# Side-chain variation in a minibinder against an HTH MarR-type protein

The site on this HTH marR-type domain-containing protein posed a problem of mixed chemistry. A helical surface of leucines, alanines and a tyrosine lay among charged side chains, beside a partly polar N-terminal loop. A binder had to cover the nonpolar surface while leaving polar groups with either water or a partner.

Target sequence: MEHKKLQPIDLEVLLALNKQAYLPKTADEISKNLNIDYTYTLKIFKKLEAKGLCSQWVVNKKRERDKKDNYFKVAYLNNLGKDLCIYLKALKAAKNHKKDQL

Starting minibinder, 82 residues: SEREARRRIGRILVSLVNASVFGGPSPEEFIERNEAVMRDPRTREPFLELAARIVSALGPPEARREFREARREFLRAMRARQ

Structure prediction before any mutation:
């Protein structure tokens, strides 16, 4: 089955999830940090999860003041997602070298 | 040749990941950065294992097969010295 290429914004979300990767991150904080639309961030979480790069779920934490439900979408990189981040960082650090001659 | 195998690996990874993540590098720049990592004896084997996991998870069967062949050719060429 053909795979669509990961787009630059998908990879930026992935890299943002990798900052202190042991902490799941909310879609709200990712969208604010990257200055992108919240609904679009949710679509990216779904795309990354469908490609096996992260897990996502909903957390409910009732507000103390009025006891109303307060739902948060969170995402967390799995091992493949962390591996892709390591790969991307290696490429960012790499410099163009003289080509080997044969 | 070793160089051709390195470039083939880079082209496979370009097909799965958009190179413009790094501020607009061309697909050629992305391939060249992959080559640079693979030329370094300290980084090449961990990088190839990492790339294999990425291709296995994100790539179609043809890309997975091509990657295995290119990796095999690359490692064989390296053992031949020079």
């Amino acid at each position: 089955m053909e795979h669509k290429k990961l787009q630059p914004i998908d990879l930026e979300v992935l890299l943002a999830l990798n900052k202190q990767a042991y902490l799941p991150k909310t879609a709200d904080e990712i969208s604010k940090n990257l200055n992108i639309d919240y609904t679009y961030t949710l679509k990216i979480f779904k795309k990354l999860e469908a490609k096996g790069l992260c897990s996502q779920w909903v957390v409910n934490k009732k507000r103390e003041r009025d006891k109303k439900d307060n739902y948060f979408k969170v995402a967390y990189l799995n091992n493949l997602g962390k591996d892709l981040c390591i790969y991307l960082k290696a490429l960012k650090a790499a410099k163009n070298h003289k080509k080997d001659q044969l | 040749s070793e160089r051709e195998a390195r470039r083939r690996i880079g082209r496979i990874l370009v097909s799965l990941v958009n190179a413009s993540v790094f501020g607009g590098p061309s697909p050629e720049e992305f391939i060249e950065r992959n080559e640079a990592v693979m030329r370094d004896p300290r980084t090449r084997e961990p990088f190839l294992e990492l790339a294999a996991r990425i291709v296995s998870a994100l790539g179609p069967p043809e890309a997975r097969r091509e990657f295995r062949e290119a990796r095999r050719e690359f490692l064989r060429a390296m053992r031949a010295r020079q």

All structures and changes in binding came from computational prediction, and none was measured experimentally.

In the starting model, binder helices 2 and 3 lay against the target helix spanning L80 to A94, while the end of binder helix 1 and the following loop met target K5 to L11. Each design was compared with the baseline, the best sequence up to that point, and mutations were carried forward only where stated.

## Design 1: F30M

F30M scored far above the starting sequence and became the baseline. In binder helix 2, phenylalanine had rested against target Y87 and L91. Methionine touched only L91, and binder N34 gained packing against Y87. The slimmer, flexible side chain may have let the helix settle around the tyrosine.

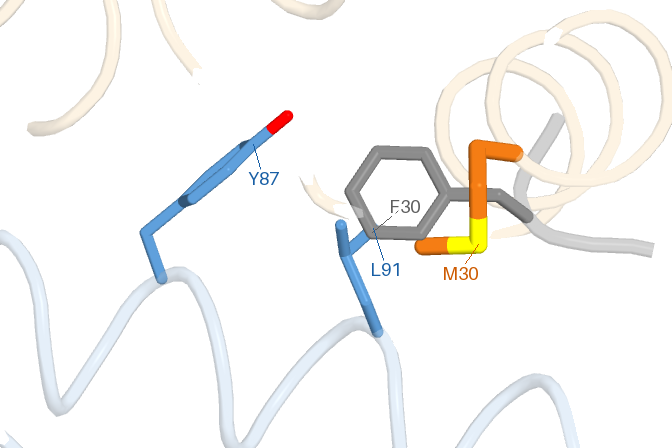
F30M beside target Y87 and L91, with the old side chain in gray, the new one in orange and target residues in blue. In every panel, a dashed line is a polar contact in that particular model; the text goes by what most predictions agree on, which may be fewer bonds.

## Design 2: N18Y+N34L

With N18Y+N34L, predicted binding was much weaker. Binder N18 had donated or accepted a hydrogen bond at target Q7, as had binder N34 at target Y87, and the mutant could not be placed reliably. Losing either amide could have mattered, but their effects were not separated.

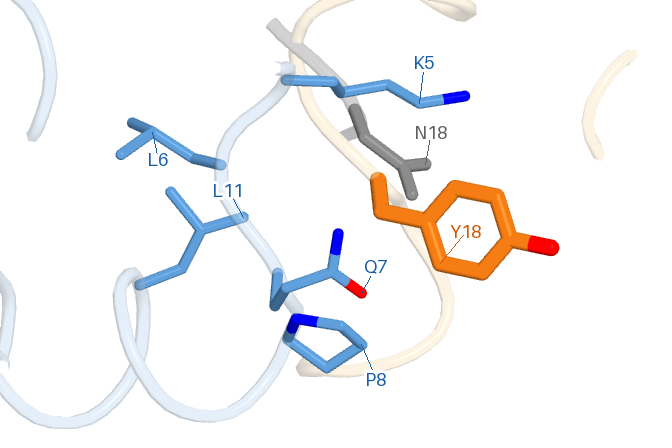
N18Y near target K5, L6, Q7, P8 and L11.

## Design 3: I54V

I54V was computed to be strongly unfavorable. Isoleucine in binder helix 3 had bridged target L84 and Y87, whereas valine reached only L84. The one missing carbon apparently left the side chain too short to meet the ring.

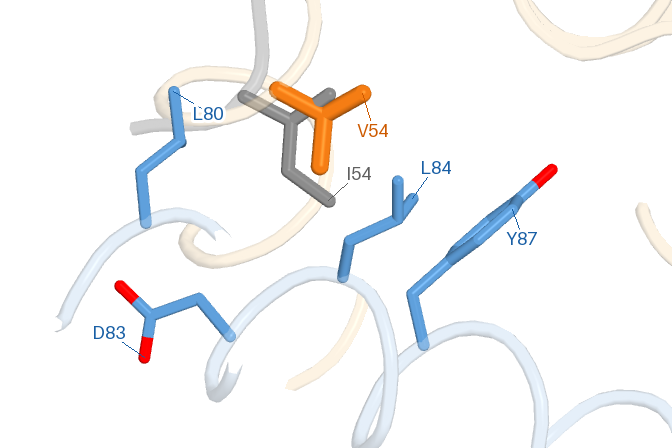
I54V with target L80, D83, L84 and Y87.

## Design 4: F47S

The F47S design was far less likely to bind, by the model. The phenylalanine in binder helix 3 had lain against target Y87 and L91, and no dependable complex emerged without it. A small, polar serine probably left this hydrophobic patch uncovered.

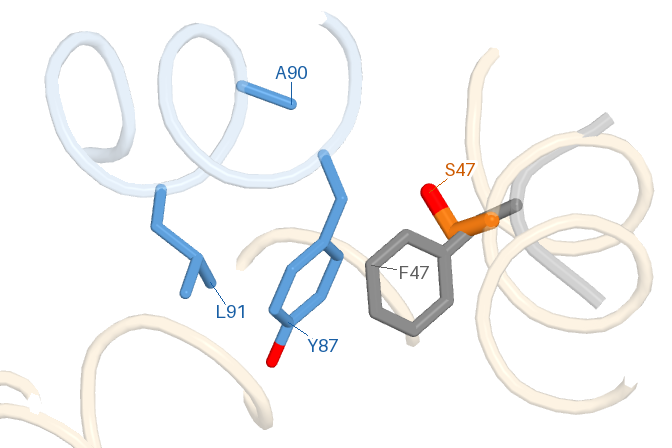
F47S with target Y87, A90 and L91.

## Design 5: I54M

I54M scored below the baseline. Methionine kept the contacts with target L84 and Y87, and binder E29 gained a salt bridge to target K98, so the contacts did not explain the decline. The stiffer, branched isoleucine may simply have fitted better.

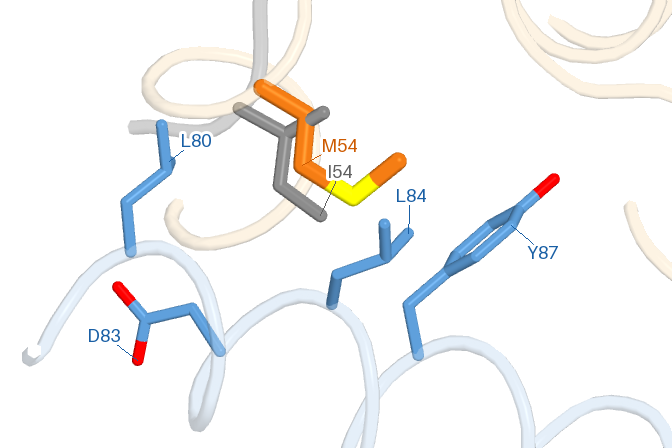
I54M alongside target L80, D83, L84 and Y87.

## Design 6: A19S+V21L

A19S+V21L left predicted binding about unchanged. In the binder loop, A19 had grazed target L11, and serine grazed both P8 and L11. Binder V21 had lacked a consistent partner in the baseline, while leucine reached target Q7 and P8. The added contact brought the pair no net benefit.

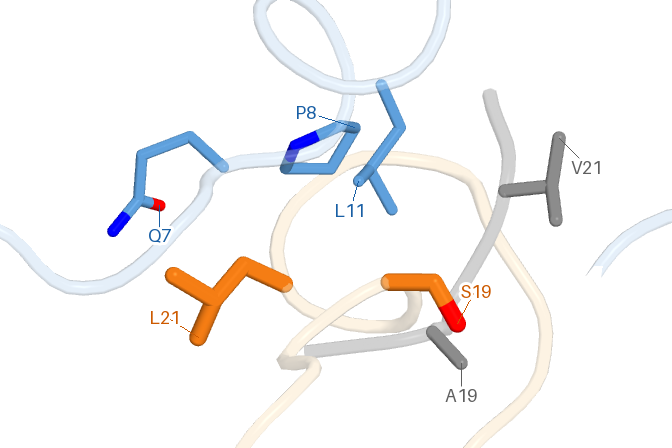
A19S+V21L near target Q7, P8 and L11, with the old binder laid onto the new pose.

## Design 7: N18P

N18P was computed to be favorable and joined F30M in the baseline. The asparagine had touched target K5 and hydrogen-bonded to Q7, whereas proline lay along target L6, Q7 and P8. That hydrogen bond was therefore dispensable, perhaps because proline supplied nonpolar surface and stiffened the binder loop in a suitable shape.

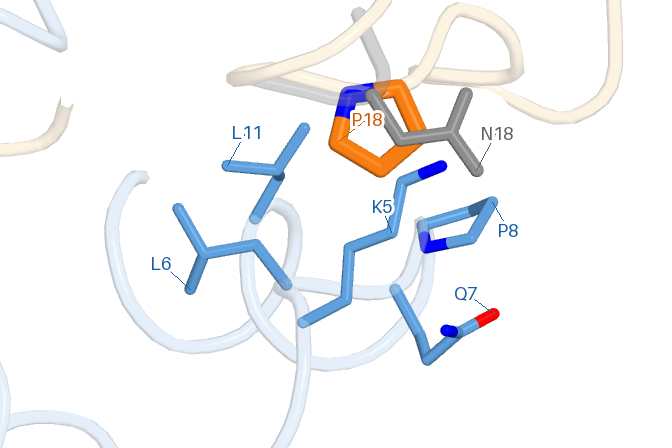
N18P beside target K5, L6, Q7, P8 and L11.

## Design 8: V37L

V37L scored about level with the baseline. In binder helix 2, leucine turned a marginal approach to target A90 and A94 into direct packing, but binder F47 lost its contact with target L91. The gain and loss may have cancelled.

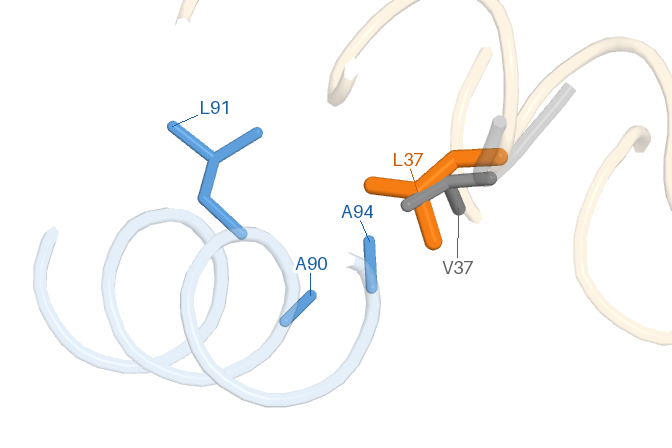
V37L with target A90, L91 and A94.

## Design 9: L16M

By the model, L16M made binding neither more nor less likely. Both residues in binder helix 1 only brushed target L6, consistent with a peripheral position that tolerated a similar hydrophobic side chain.

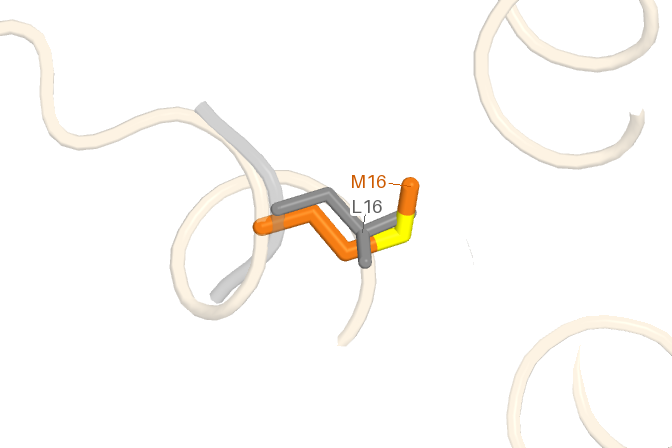
L16M, with no target residue near enough to be drawn.

## Design 10: S15A+R53Y

S15A+R53Y scored far below the baseline. Binder S15 had only skimmed target K5, whereas binder R53 had formed a salt bridge with target D83. The mutant's placement was uncertain. Loss of the charge pair seemed the likelier cause, although neither mutation was tested alone.

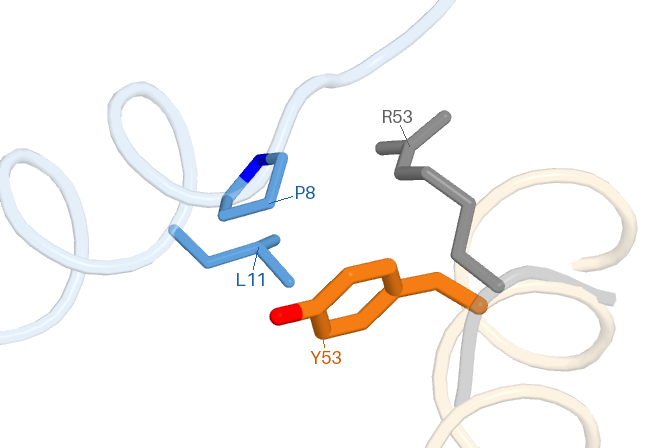
R53Y with target P8 and L11, the old binder superimposed on the new pose.

## Design 11: N34S

After N34S, predicted binding was weaker. Asparagine in binder helix 2 had hydrogen-bonded to target Y87 and packed against Y87 and L91, while serine retained only a faint contact with L91. Although also polar, serine was probably too short to reach the tyrosine.

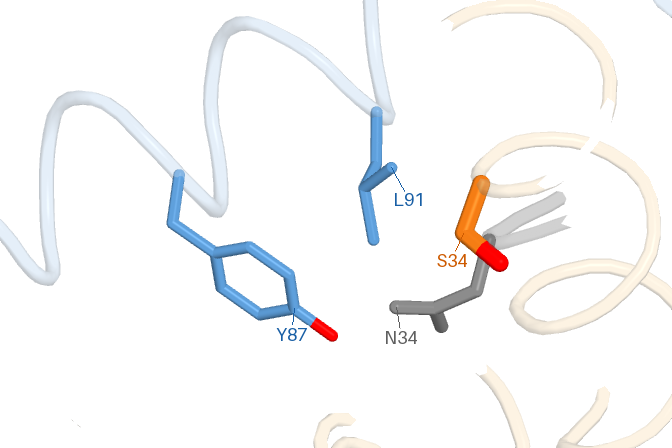
N34S beside target Y87 and L91.

## Design 12: V14R

V14R was computed to be unfavorable. Valine in binder helix 1 had made only glancing contact with target Y87, and arginine found no stable partner on the target. Binder N34 also lost its packing against Y87, suggesting that the long, charged side chain disturbed the interface indirectly.

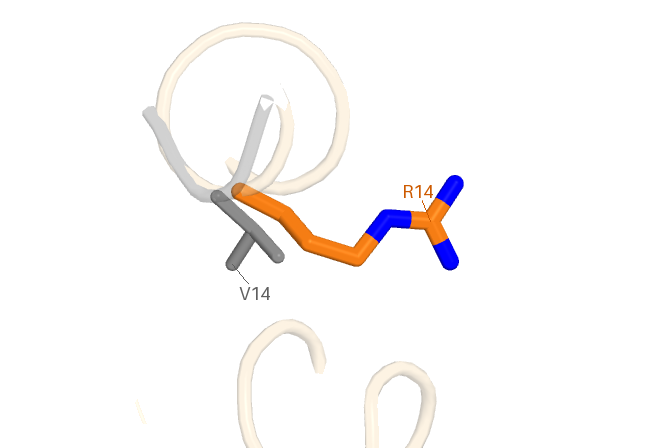
V14R, with no target residue close enough to appear.

## Design 13: L50P

L50P made the design less likely to bind, by the model. Leucine had touched target D83, I86 and Y87, and proline kept only the first two. Binder F47 lost contact with target L91, while binder V37 gained contact with target A90. Proline lacks the backbone NH used in helical hydrogen bonds and may have distorted binder helix 3.

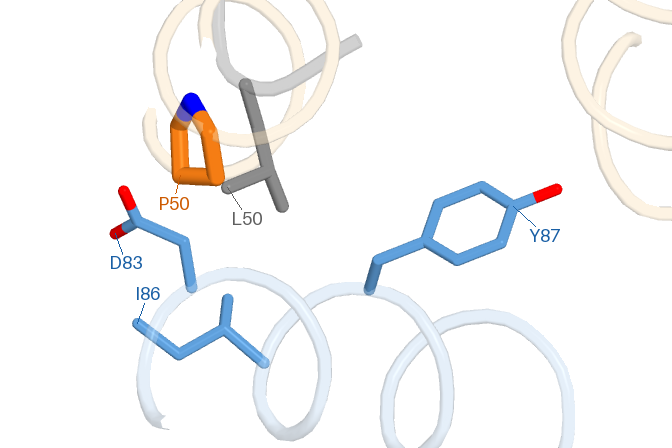
L50P with target D83, I86 and Y87.

## Design 14: P18D+R33G

Predicted binding of P18D+R33G was far weaker. Binder P18 had lined target L6, Q7 and P8, and binder R33 had leaned on target L91 and K95 despite sharing the lysine's charge. The mutant gave no trustworthy arrangement. Aspartate put a charge in place of nonpolar packing, and glycine removed a side chain from a helix, so either could have been responsible.

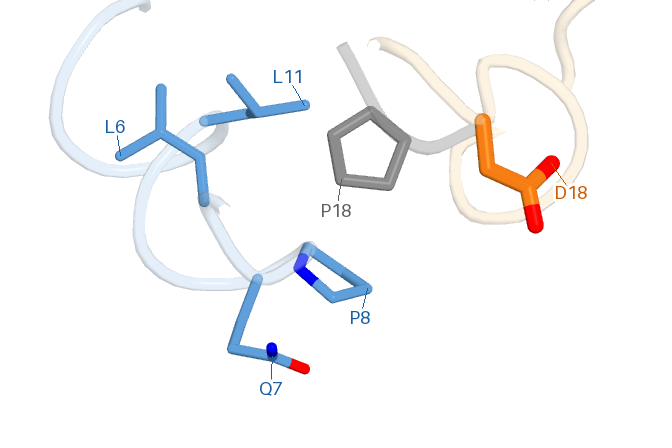
P18D near target L6, Q7, P8 and L11.

## Design 15: I54T

I54T scored far below the baseline. Isoleucine had spanned target L84 and Y87, and with threonine the model could not position the binder with confidence. Threonine is as short as valine and adds a hydroxyl, both presumably ill suited to this nonpolar contact.

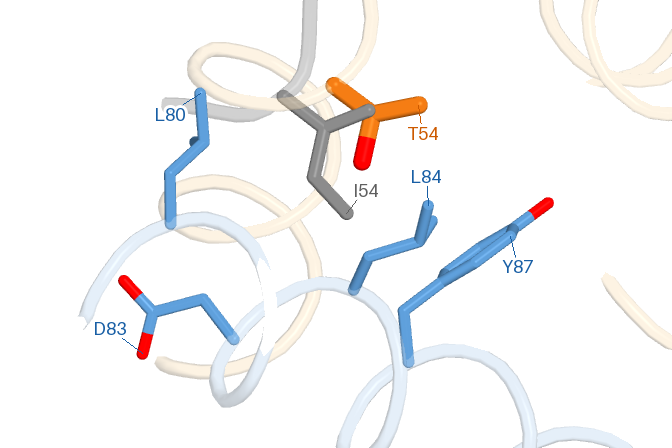
I54T near target L80, D83, L84 and Y87.

## Design 16: R53E+I54R

R53E+I54R was computed to be highly unfavorable. The original binder residues had supplied the salt bridge to target D83 and the packing against target L84 and Y87. No reliable complex was obtained for the mutant. Glutamate could repel D83, and arginine would be costly to bury, but their shares in the loss remained unknown.

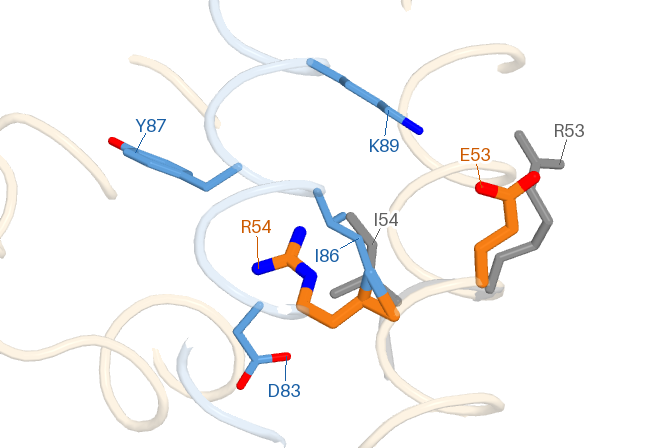
R53E+I54R with target D83, I86, Y87 and K89, the old binder overlaid on the new pose.

## Design 17: F22H+L50N

With F22H+L50N, predicted binding was stronger, and both mutations were kept. In the binder loop, F22 had touched target L15, whereas histidine made no persistent contact. At binder position 50, asparagine gave up leucine's contacts with target I86 and Y87 but stayed against D83 and hydrogen-bonded to its backbone. That bond may have helped, although the gain could be assigned only to the pair.

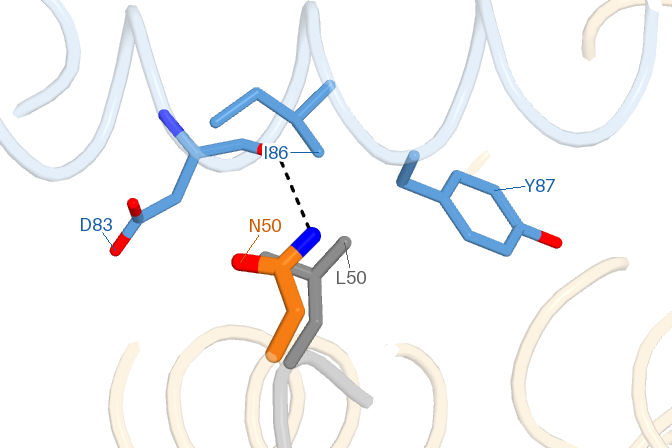
L50N beside target D83, I86 and Y87.

## The best design: N18P+F22H+F30M+L50N

Final sequence: SEREARRRIGRILVSLVPASVHGGPSPEEMIERNEAVMRDPRTREPFLENAARIVSALGPPEARREFREARREFLRAMRARQ

This design scored far above the starting sequence, and its interface was predicted with confidence. Binder L13, V17, N34, F47 and I54 surrounded target Y87, while binder M30, R33, N34 and F47 covered target L91. Salt bridges joined binder R53 to target D83 and binder R39 to target D100.

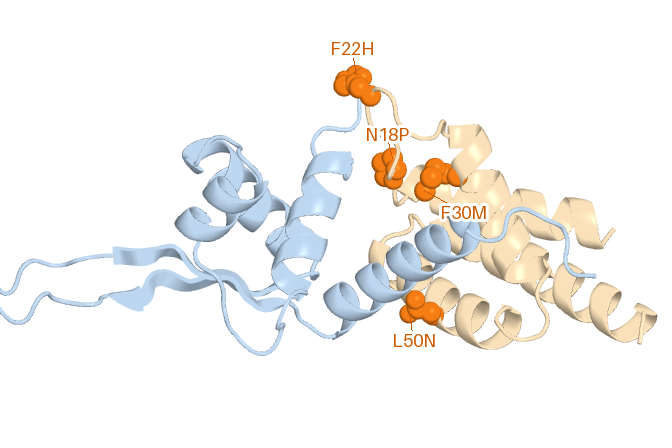
The whole final complex, with the target in pale blue, the binder in pale orange and the side chains changed by N18P+F22H+F30M+L50N as orange spheres.

## What the predictions favored

The predictions favored closely fitted side chains around target L84, Y87 and L91. On the binder, this meant isoleucine at 54, phenylalanine at 47, methionine over phenylalanine at 30, and an asparagine at 34 that could hydrogen-bond to the tyrosine. Proline at binder position 18 suited the target's N-terminal loop. Near target D83, the best design carried binder R53 and N50, though support for these residues, and for binder H22, came only from paired mutations.

The predictions disfavored shorter, more flexible or polar replacements at binder position 54, serine at 34 or 47, arginine at 14 and proline at helical position 50. Both designs that removed binder R53 also fared much worse. The substitutions tried at binder positions 16, 19, 21 and 37 made little difference, even where they added contact.